# Reading one binder, edit by edit

The target was a YbaK/aminoacyl-tRNA synthetase-associated domain-containing protein from Nitrososphaerota; the chain used may be one domain of it.

Target sequence: MPGVDEVRRFIEEHGLDARILEFDEPVKTVEEAARRSGADPSEIVKTMILIADDRPVAAMIQGDKRIDLGKLRRVLEVNYVRLARPSEVLKLLGVGIGAISPLLNSTKRIRCVMDERILRKNTVLAGGGSEKTLILVKPRDLAEILKPEIADISKA

Starting binder, 65 residues: MKTATLFNMRRKLTVDGRYLVVIGDYRYGDGSVSKRAVTFPPEDARLSDAELARRAEARVRALLQ

Backbone model:
């Protein structure tokens, strides 16, 4: 599992206090992840890939929220923002949408925005680099490593 | 024979009550450890921790085949 191996190496190399959680069934969606981990959807982090004025951006929001593209556009100071297509995600990250992780090398090379509400949680689940893997991590530790822009980018 | 021994087990029902999730650490025959979540029907919440652990171990061992 190349995506999981990248995530594992990242955790080890940076001494990140994160735990890889493995599942025997897919956890590709927030609903699947909540069901199979028992976590509240607000404790699940969606990592979404967008195209902002022809450049990739990673946005992290809570699982029970929807991204507000207008807020994101203003935070990024760009004219246009759209979700990346599945083929664009695969080309950029080498994994499908259901396997995105904020800890993939490719994800770390693009501009990253984290919704401020994520920092209010003690522990969150984020993508682990495969359809059957999540990571358990403190959001403040995740922010310290990734150094994302912190902003309100979710719909109310 | 491949082994997997569960420790640090926790159980919880999902918020909607449709699934019982068993989360814990598994030690394998080579000494390595991984954390796994395994899902059971909600009626299995009636089982003791010991019995649920044995069932979770059996499921993980089957994955190692």
């Amino acid at each position: 599992m190349p995506g999981v191996d990248e995530v594992r190496r990242f955790i080890e190399e940076h001494g990140l206090d994160a735990r890889i959680l493995e599942f025997d069934e897919p956890v590709k969606t927030v609903e699947e992840a909540a069901r199979r981990s028992g976590a509240d959807p607000s404790e699940i982090v969606k990592t979404m890939i967008l195209i902002a004025d022809d450049r990739p951006v990673a946005a992290m929001i809570q699982g029970d929220k929807r991204i507000d593209l207008g807020k994101l556009r203003r935070v990024l100071e760009v004219n246009y923002v759209r979700l990346a297509r599945p083929s664009e995600v695969l080309k950029l990250l080498g994994v499908g949408i259901g396997a995105i992780s904020p800890l993939l090398n490719s994800t770390k090379r693009i501009r990253c925005v984290m919704d401020e509400r994520i920092l209010r949680k003690n522990t969150v689940l984020a993508g682990g680099g495969s359809e059957k893997t999540l990571i358990l991590v403190k959001p403040r530790d995740l922010a310290e490593i990734l150094k994302p822009e912190i902003a309100d980018i979710s719909k109310a | 024979m491949k082994t997997a021994t569960l420790f640090n087990m926790r159980r919880k029902l999902t918020v909607d009550g449709r699934y019982l999730v068993v989360i814990g650490d598994y030690r394998y025959g080579d000494g390595s450890v991984s954390k796994r979540a395994v899902t059971f029907p909600p009626e299995d919440a009636r089982l003791s921790d010991a019995e649920l652990a044995r069932r979770a171990e059996a499921r993980v061992r089957a994955l190692l085949q």

Nothing here was measured at the bench: the structures and the effects on binding were all computed.

## The binder's loop and the start of strand 3

We began at position 14, in the loop that follows the binder's strand 2. The edit was T14I, which swapped a small polar side chain for a larger, greasy one. What T14 touched beforehand we could not say, because the model had not settled on a trustworthy placement of the starting design on the target. Model output for T14I: impaired binding to the target. The variant had no trustworthy placement either, so the contacts offered no explanation. The starting design remained the best design so far.

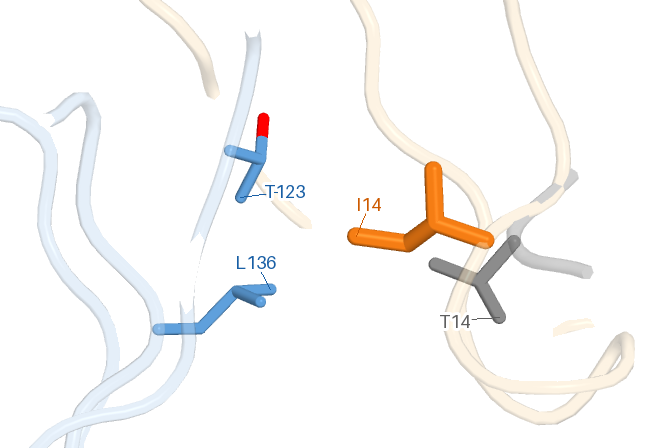
Close-up of T14I, with the old binder laid onto the new pose: old side chain gray, new one orange, and target residues T123 and L136 blue. These views use one predicted model apiece and draw its polar contacts as dashes; the discussion ignores those that don't recur across predictions.

The next variant carried V21W, in strand 3 of the binder. It put a large aromatic ring where a medium-sized hydrophobic side chain had been. Again, V21 had no contacts we could rely on in the starting design. The binder bearing V21W was predicted to stick to the target worse than the best design so far. No dependable placement came out of it, so any reason would have been a guess. The starting design stayed in place.

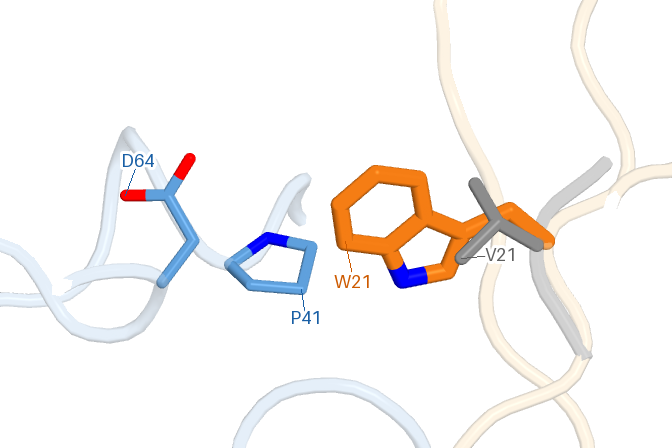
Close-up of V21W, with the old binder laid onto the new pose, showing target residues P41 and D64.

Then came Y19N, in the same loop as T14. Tyrosine is big and aromatic; asparagine is much smaller and fully polar. The partners of Y19 were unknown, for the same reason as before. Note on Y19N: predicted binding went up, and by a large margin. The model now gave a placement it could stand behind, with the binder's N19 resting against the target's R35. Perhaps the loop had no room for the bulky ring, though without a reliable earlier placement that was only an inference. Y19N was carried forward as the best design so far.

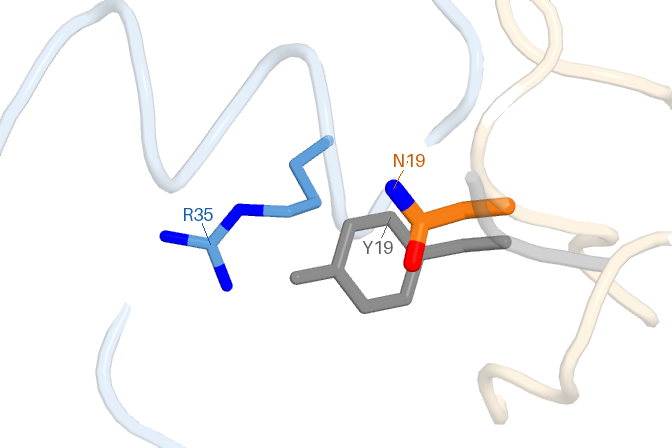
Close-up of Y19N, showing target residue R35.

With a placement to work from, we could ask what T14 was doing. It too lay against the target's R35. The edit was T14V, which kept the side chain at nearly the same size but replaced its hydroxyl group with a methyl. T14V in the binder: likely a far poorer binder than the best design so far. The trusted placement was gone, and with it any list of new contacts. Since size hardly changed, the loss of polarity beside a charged arginine was the likeliest reason. The Y19N design stayed the best.

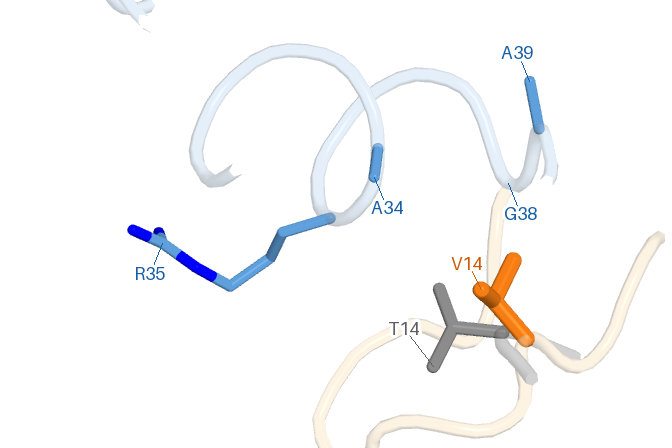
Close-up of T14V, with the variant laid onto the earlier design's pose, showing target residues A34, R35, G38 and A39.

## Strands 3 and 4 against the target

We moved to strand 4 of the binder and the edit V38H. In the best design so far, V38 made only slight contact with the target's D24. Histidine brought a larger, polar ring that can hydrogen-bond. The V38H variant, set against the best design so far, was predicted to be a roughly equivalent binder of the target. H38 did gain a modelled hydrogen bond to D24 and lay against it, and the binder's R36 formed a salt bridge with the same aspartate. But three other contacts disappeared: the binder's K12 with the target's G38, T14 with R35, and L63 with D24. Gains and losses may simply have offset each other. The edit was not kept.

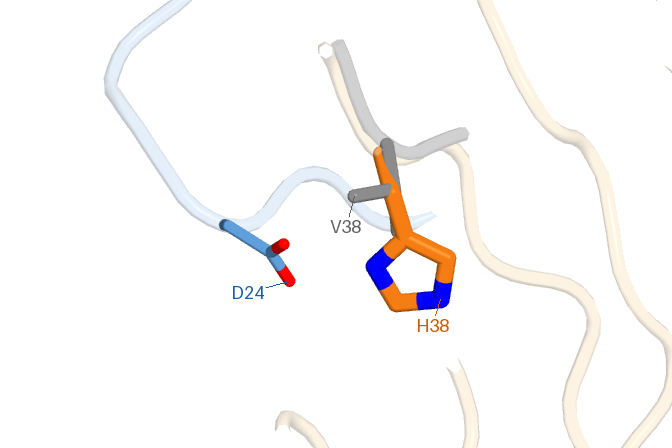
Close-up of V38H, showing target residue D24.

Back in strand 3, the edit was V21A, which trimmed the side chain. V21 had been packed against two target residues, R36 and S37. Model output for V21A: impaired binding to the target. A21 still reached S37 but no longer touched R36. That fitted a plain reading, in which a shorter side chain covered less of the target. Valine stayed at position 21.

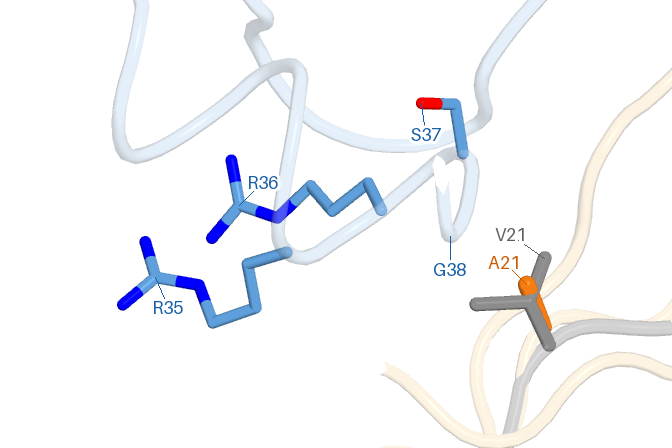
Close-up of V21A, showing target residues R35, R36, S37 and G38.

T39W followed, in strand 4. T39 had only grazed the target's R35 and R36. The edit exchanged a small polar residue for the largest side chain there is. The binder bearing T39W was predicted to stick to the target far worse than the best design so far. No reliable placement survived, so we could not see where the tryptophan would have gone. Its sheer bulk was the obvious suspect, but no more than that. T39 was retained.

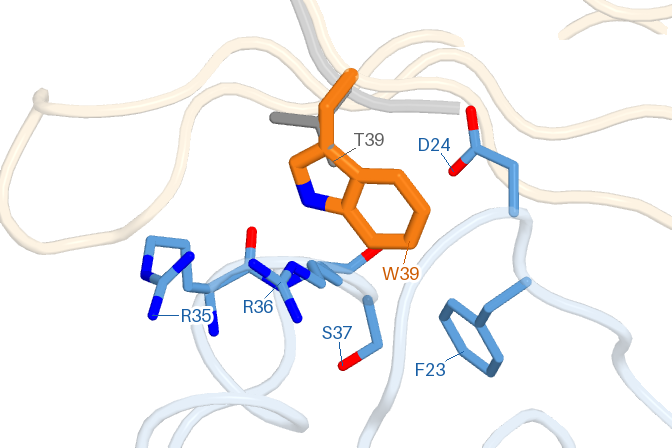
Close-up of T39W, with the variant laid onto the earlier design's pose, showing target residues F23, D24, R35, R36 and S37.

The following variant carried I23A, in strand 3. I23 had light contact with the target's L21 and S37. Alanine is still nonpolar, but far smaller. Note on I23A: predicted binding went down, steeply. The model lost its confidence in how the two proteins fitted together. Such a large effect from such a lightly touching residue was a surprise. The missing hydrophobic bulk was the likely cause, though the contacts could not show how it acted. I23 remained in the best design so far.

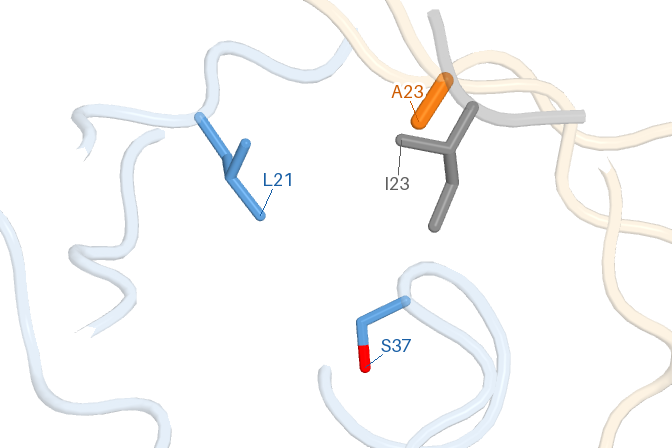
Close-up of I23A, showing target residues L21 and S37.

We stayed at that position for I23L. This edit held size and greasiness constant and changed only the shape, moving the branch point one carbon further out. The starting point was the same light touch on the target's L21 and S37. I23L in the binder: likely a poorer binder than the best design so far. L23 actually packed more firmly on L21, while the contact with S37 was gone. Bulk alone was therefore not enough here, and the contacts did not settle why. Isoleucine was kept.

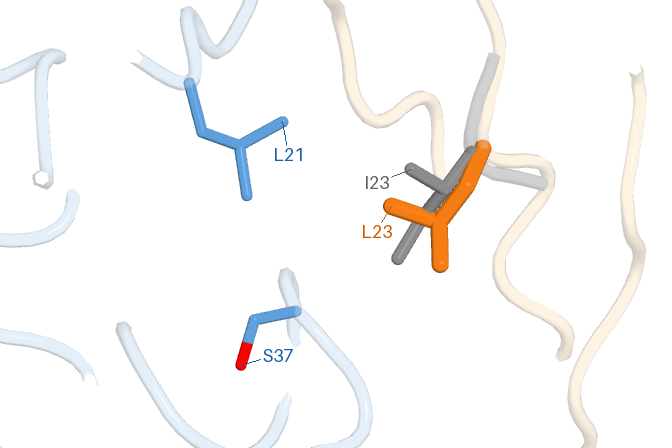
Close-up of I23L, showing target residues L21 and S37.

V21I returned us to the residue packed against the target's R36 and S37. Where V21A had shortened the side chain, this edit lengthened it by a single carbon. The V21I variant, set against the best design so far, was predicted to be a much weaker binder of the target. The trusted placement vanished. Alanine had looked too small at this position, and isoleucine may have been slightly too large, which would suggest a snug site. V21 was left alone.

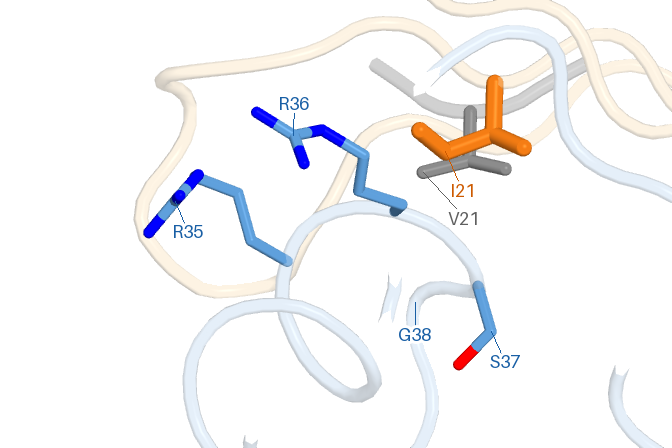
Close-up of V21I, showing target residues R35, R36, S37 and G38.

Next was V38I, at the strand 4 position where histidine had been tried. V38 was still only grazing the target's D24. The edit added one carbon and no polarity. Model output for V38I: essentially unaltered binding to the target. I38 packed against D24 more fully than valine had, yet the extra contact bought nothing we could detect. An acidic residue is not a natural partner for a greasy side chain, which may be why. The best design so far did not change.

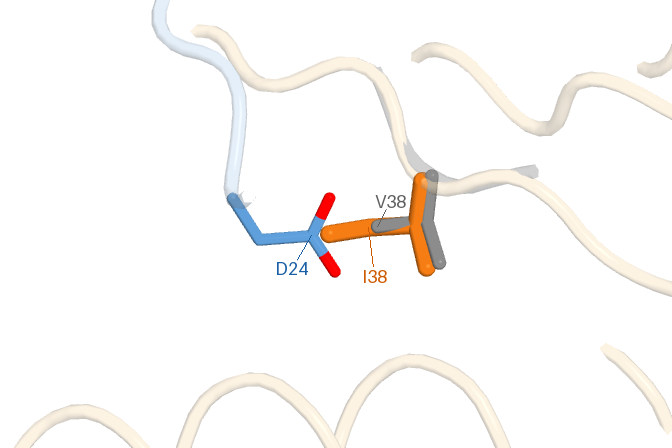
Close-up of V38I, showing target residue D24.

## Strand 4 along the target's R19 to F23

A37 sat next door in strand 4. Its side chain packed on the target's L21 and F23, and its backbone hydrogen-bonded to the backbone of E22. The edit was A37S, which amounted to adding one hydroxyl group. The binder bearing A37S was predicted to stick to the target far worse than the best design so far. The model could no longer place it with any assurance. A polar group set against leucine and phenylalanine was a reasonable explanation, since the change in size was small. Alanine stayed.

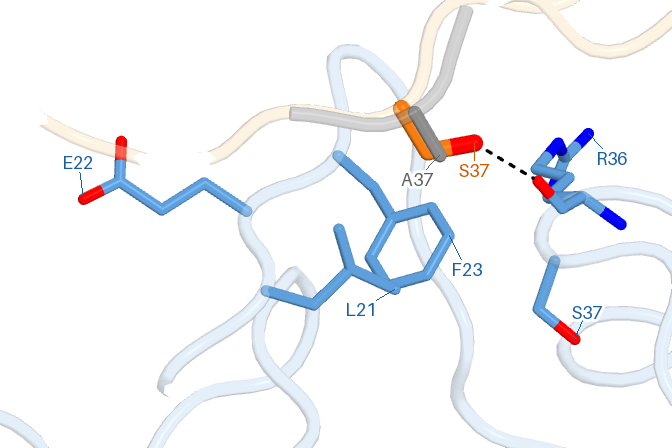
Close-up of A37S, showing target residues L21, E22, F23, R36 and S37.

Two residues back along the strand was K35. It packed on the target's R19 and L21, and its backbone also hydrogen-bonded to the backbone of E22. The edit was K35V, which removed the positive charge and shortened the side chain. Note on K35V: predicted binding went down, by a large margin. V35 kept L21 and the backbone hydrogen bond but lost R19. Elsewhere, the binder's D25 picked up a salt bridge with that same arginine, which evidently did not make up the difference. The shorter reach was the likeliest culprit. K35 was restored.

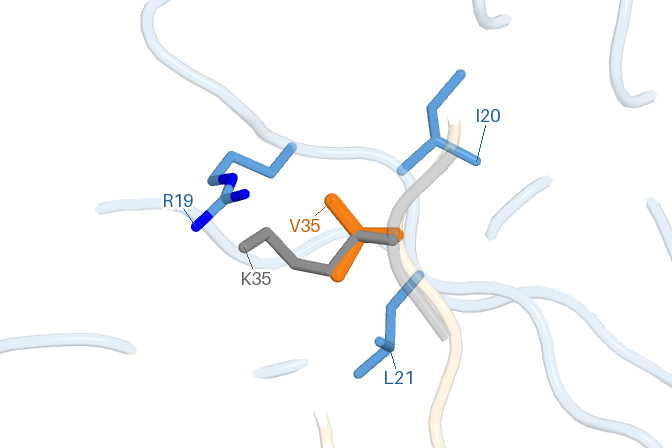
Close-up of K35V, showing target residues R19, I20 and L21.

V38L came back to the residue grazing the target's D24. Leucine is the same size as the isoleucine tried earlier, but branches further from the backbone. V38L in the binder: likely a better binder than the best design so far. L38 packed on D24, just as I38 had, and the binder's T14 lost its contact with R35. On paper, then, the contacts did not explain why leucine should do better than isoleucine; side-chain shape was the one evident difference. V38L joined Y19N in the new best design so far.

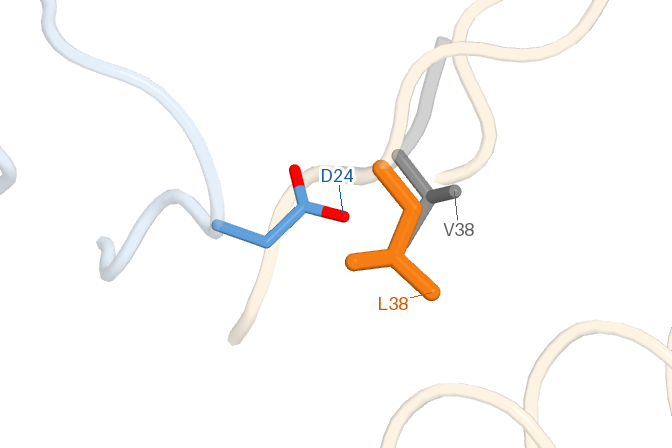
Close-up of V38L, showing target residue D24.

At position 35, still lysine, the edit was K35L. K35 packed on the target's R19 and L21, with its backbone bonded to that of E22. Leucine removed the charge, as valine had, but kept more length. The K35L variant, set against the best design so far, was predicted to be a much stronger binder of the target. L35 held on to both R19 and L21 and to the backbone hydrogen bond, and the binder's D25 now formed a salt bridge with R19. A likely reason was that leucine took a positive charge away from an arginine without giving up the reach that valine lacked. K35L was carried forward with Y19N and V38L.

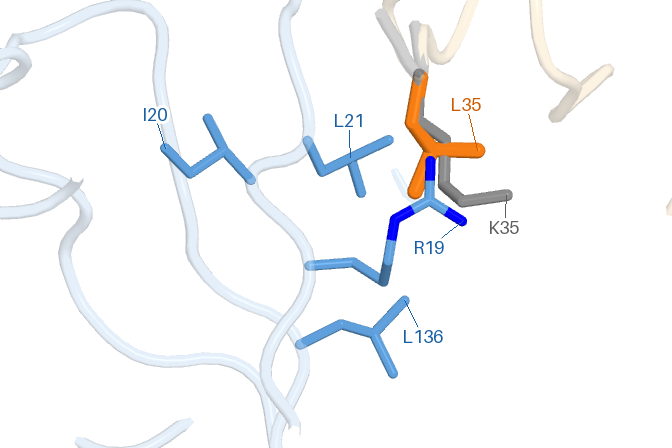
Close-up of K35L, showing target residues R19, I20, L21 and L136.

The same position then received L35I. L35 was packed on the target's R19 and L21, and the edit altered neither charge nor size, only where the side chain branched. Model output for L35I: severely impaired binding to the target. The trusted placement was lost. Isoleucine, like valine, branches right beside the backbone, and neither did well here, so shape probably mattered as much as greasiness. Leucine stayed at 35.

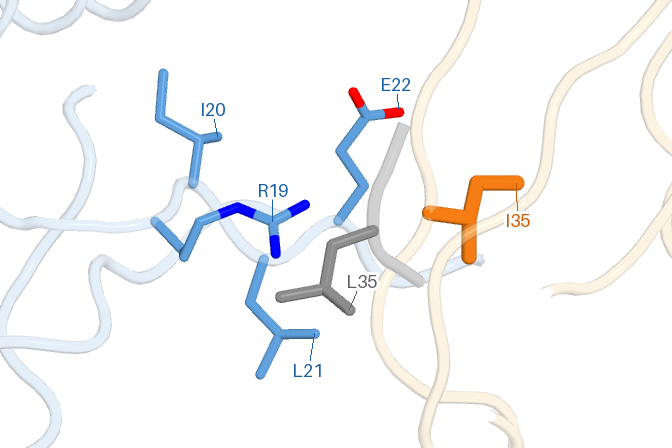
Close-up of L35I, with the variant laid onto the earlier design's pose, showing target residues R19, I20, L21 and E22.

## The loop beside the target's R35

N19D took us back to the loop, where N19 lay against the target's R35. Aspartate is almost the same size as asparagine but carries a negative charge. The binder bearing N19D was predicted to stick to the target far worse than the best design so far. No dependable placement remained. Simple charge attraction to an arginine would have suggested the opposite, and the contacts did not explain the result. All we could say was that the added charge was the main difference. N19 was kept.

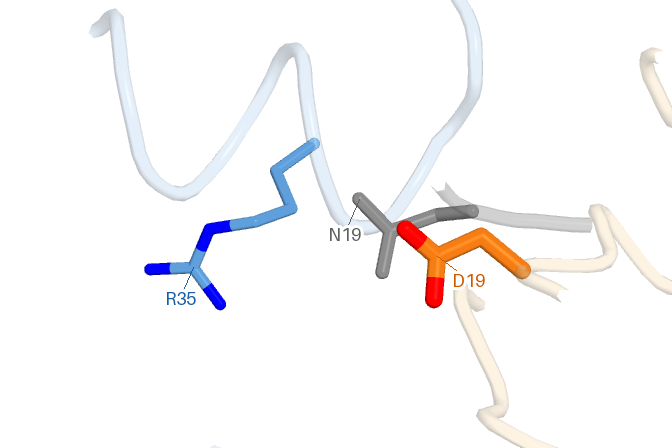
Close-up of N19D, with the variant laid onto the earlier design's pose, showing target residue R35.

The overall best was therefore the starting design with Y19N + V38L + K35L, predicted to bind far better than the original.

Final binder: MKTATLFNMRRKLTVDGRNLVVIGDYRYGDGSVSLRALTFPPEDARLSDAELARRAEARVRALLQ

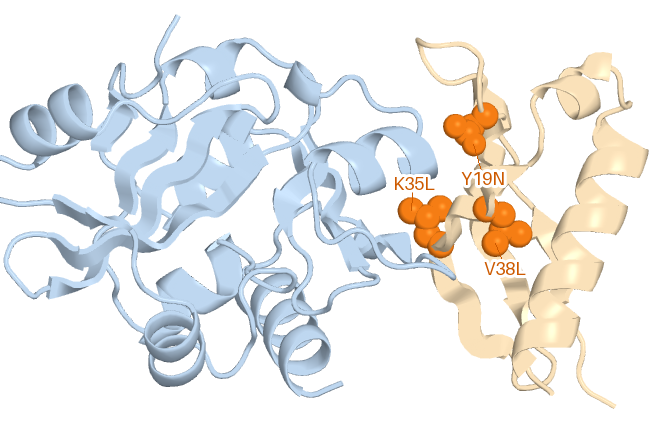
The whole final complex, target pale blue and binder pale orange, with the side chains that differ from the start as orange spheres.

## What this target wants from a binder

The predictions favored a binder whose strand 4 lay along the target's R19 to D24. Position 35 did best with leucine, uncharged and long enough to cover R19 and L21; valine and isoleucine both fared far worse. Position 37 favored a small nonpolar residue against L21 and F23, with serine the only alternative tried. Position 38, facing D24, was forgiving: histidine and isoleucine matched valine, and leucine improved on it.

Strand 3 called for precise sizing. Valine at 21, against the target's R36 and S37, outdid both alanine and isoleucine, and tryptophan had also done poorly in the starting design. Isoleucine at 23 was preferred to alanine and leucine, despite its light contact.

In the loop facing the target's R35, the predictions favored small, uncharged polar residues: threonine at 14 and asparagine at 19. The contact from T14 came and went without always costing anything, so its role is less certain than the drop with valine suggests.

Two modelled salt bridges also framed the final interface, from the binder's D25 to the target's R19 and from the binder's R36 to the target's E22. Neither binder residue was ever edited, so their worth is untested. What the predictions advised against was bulk at 39, polarity at 37, a negative charge at 19, and side chains branched next to the backbone at 35.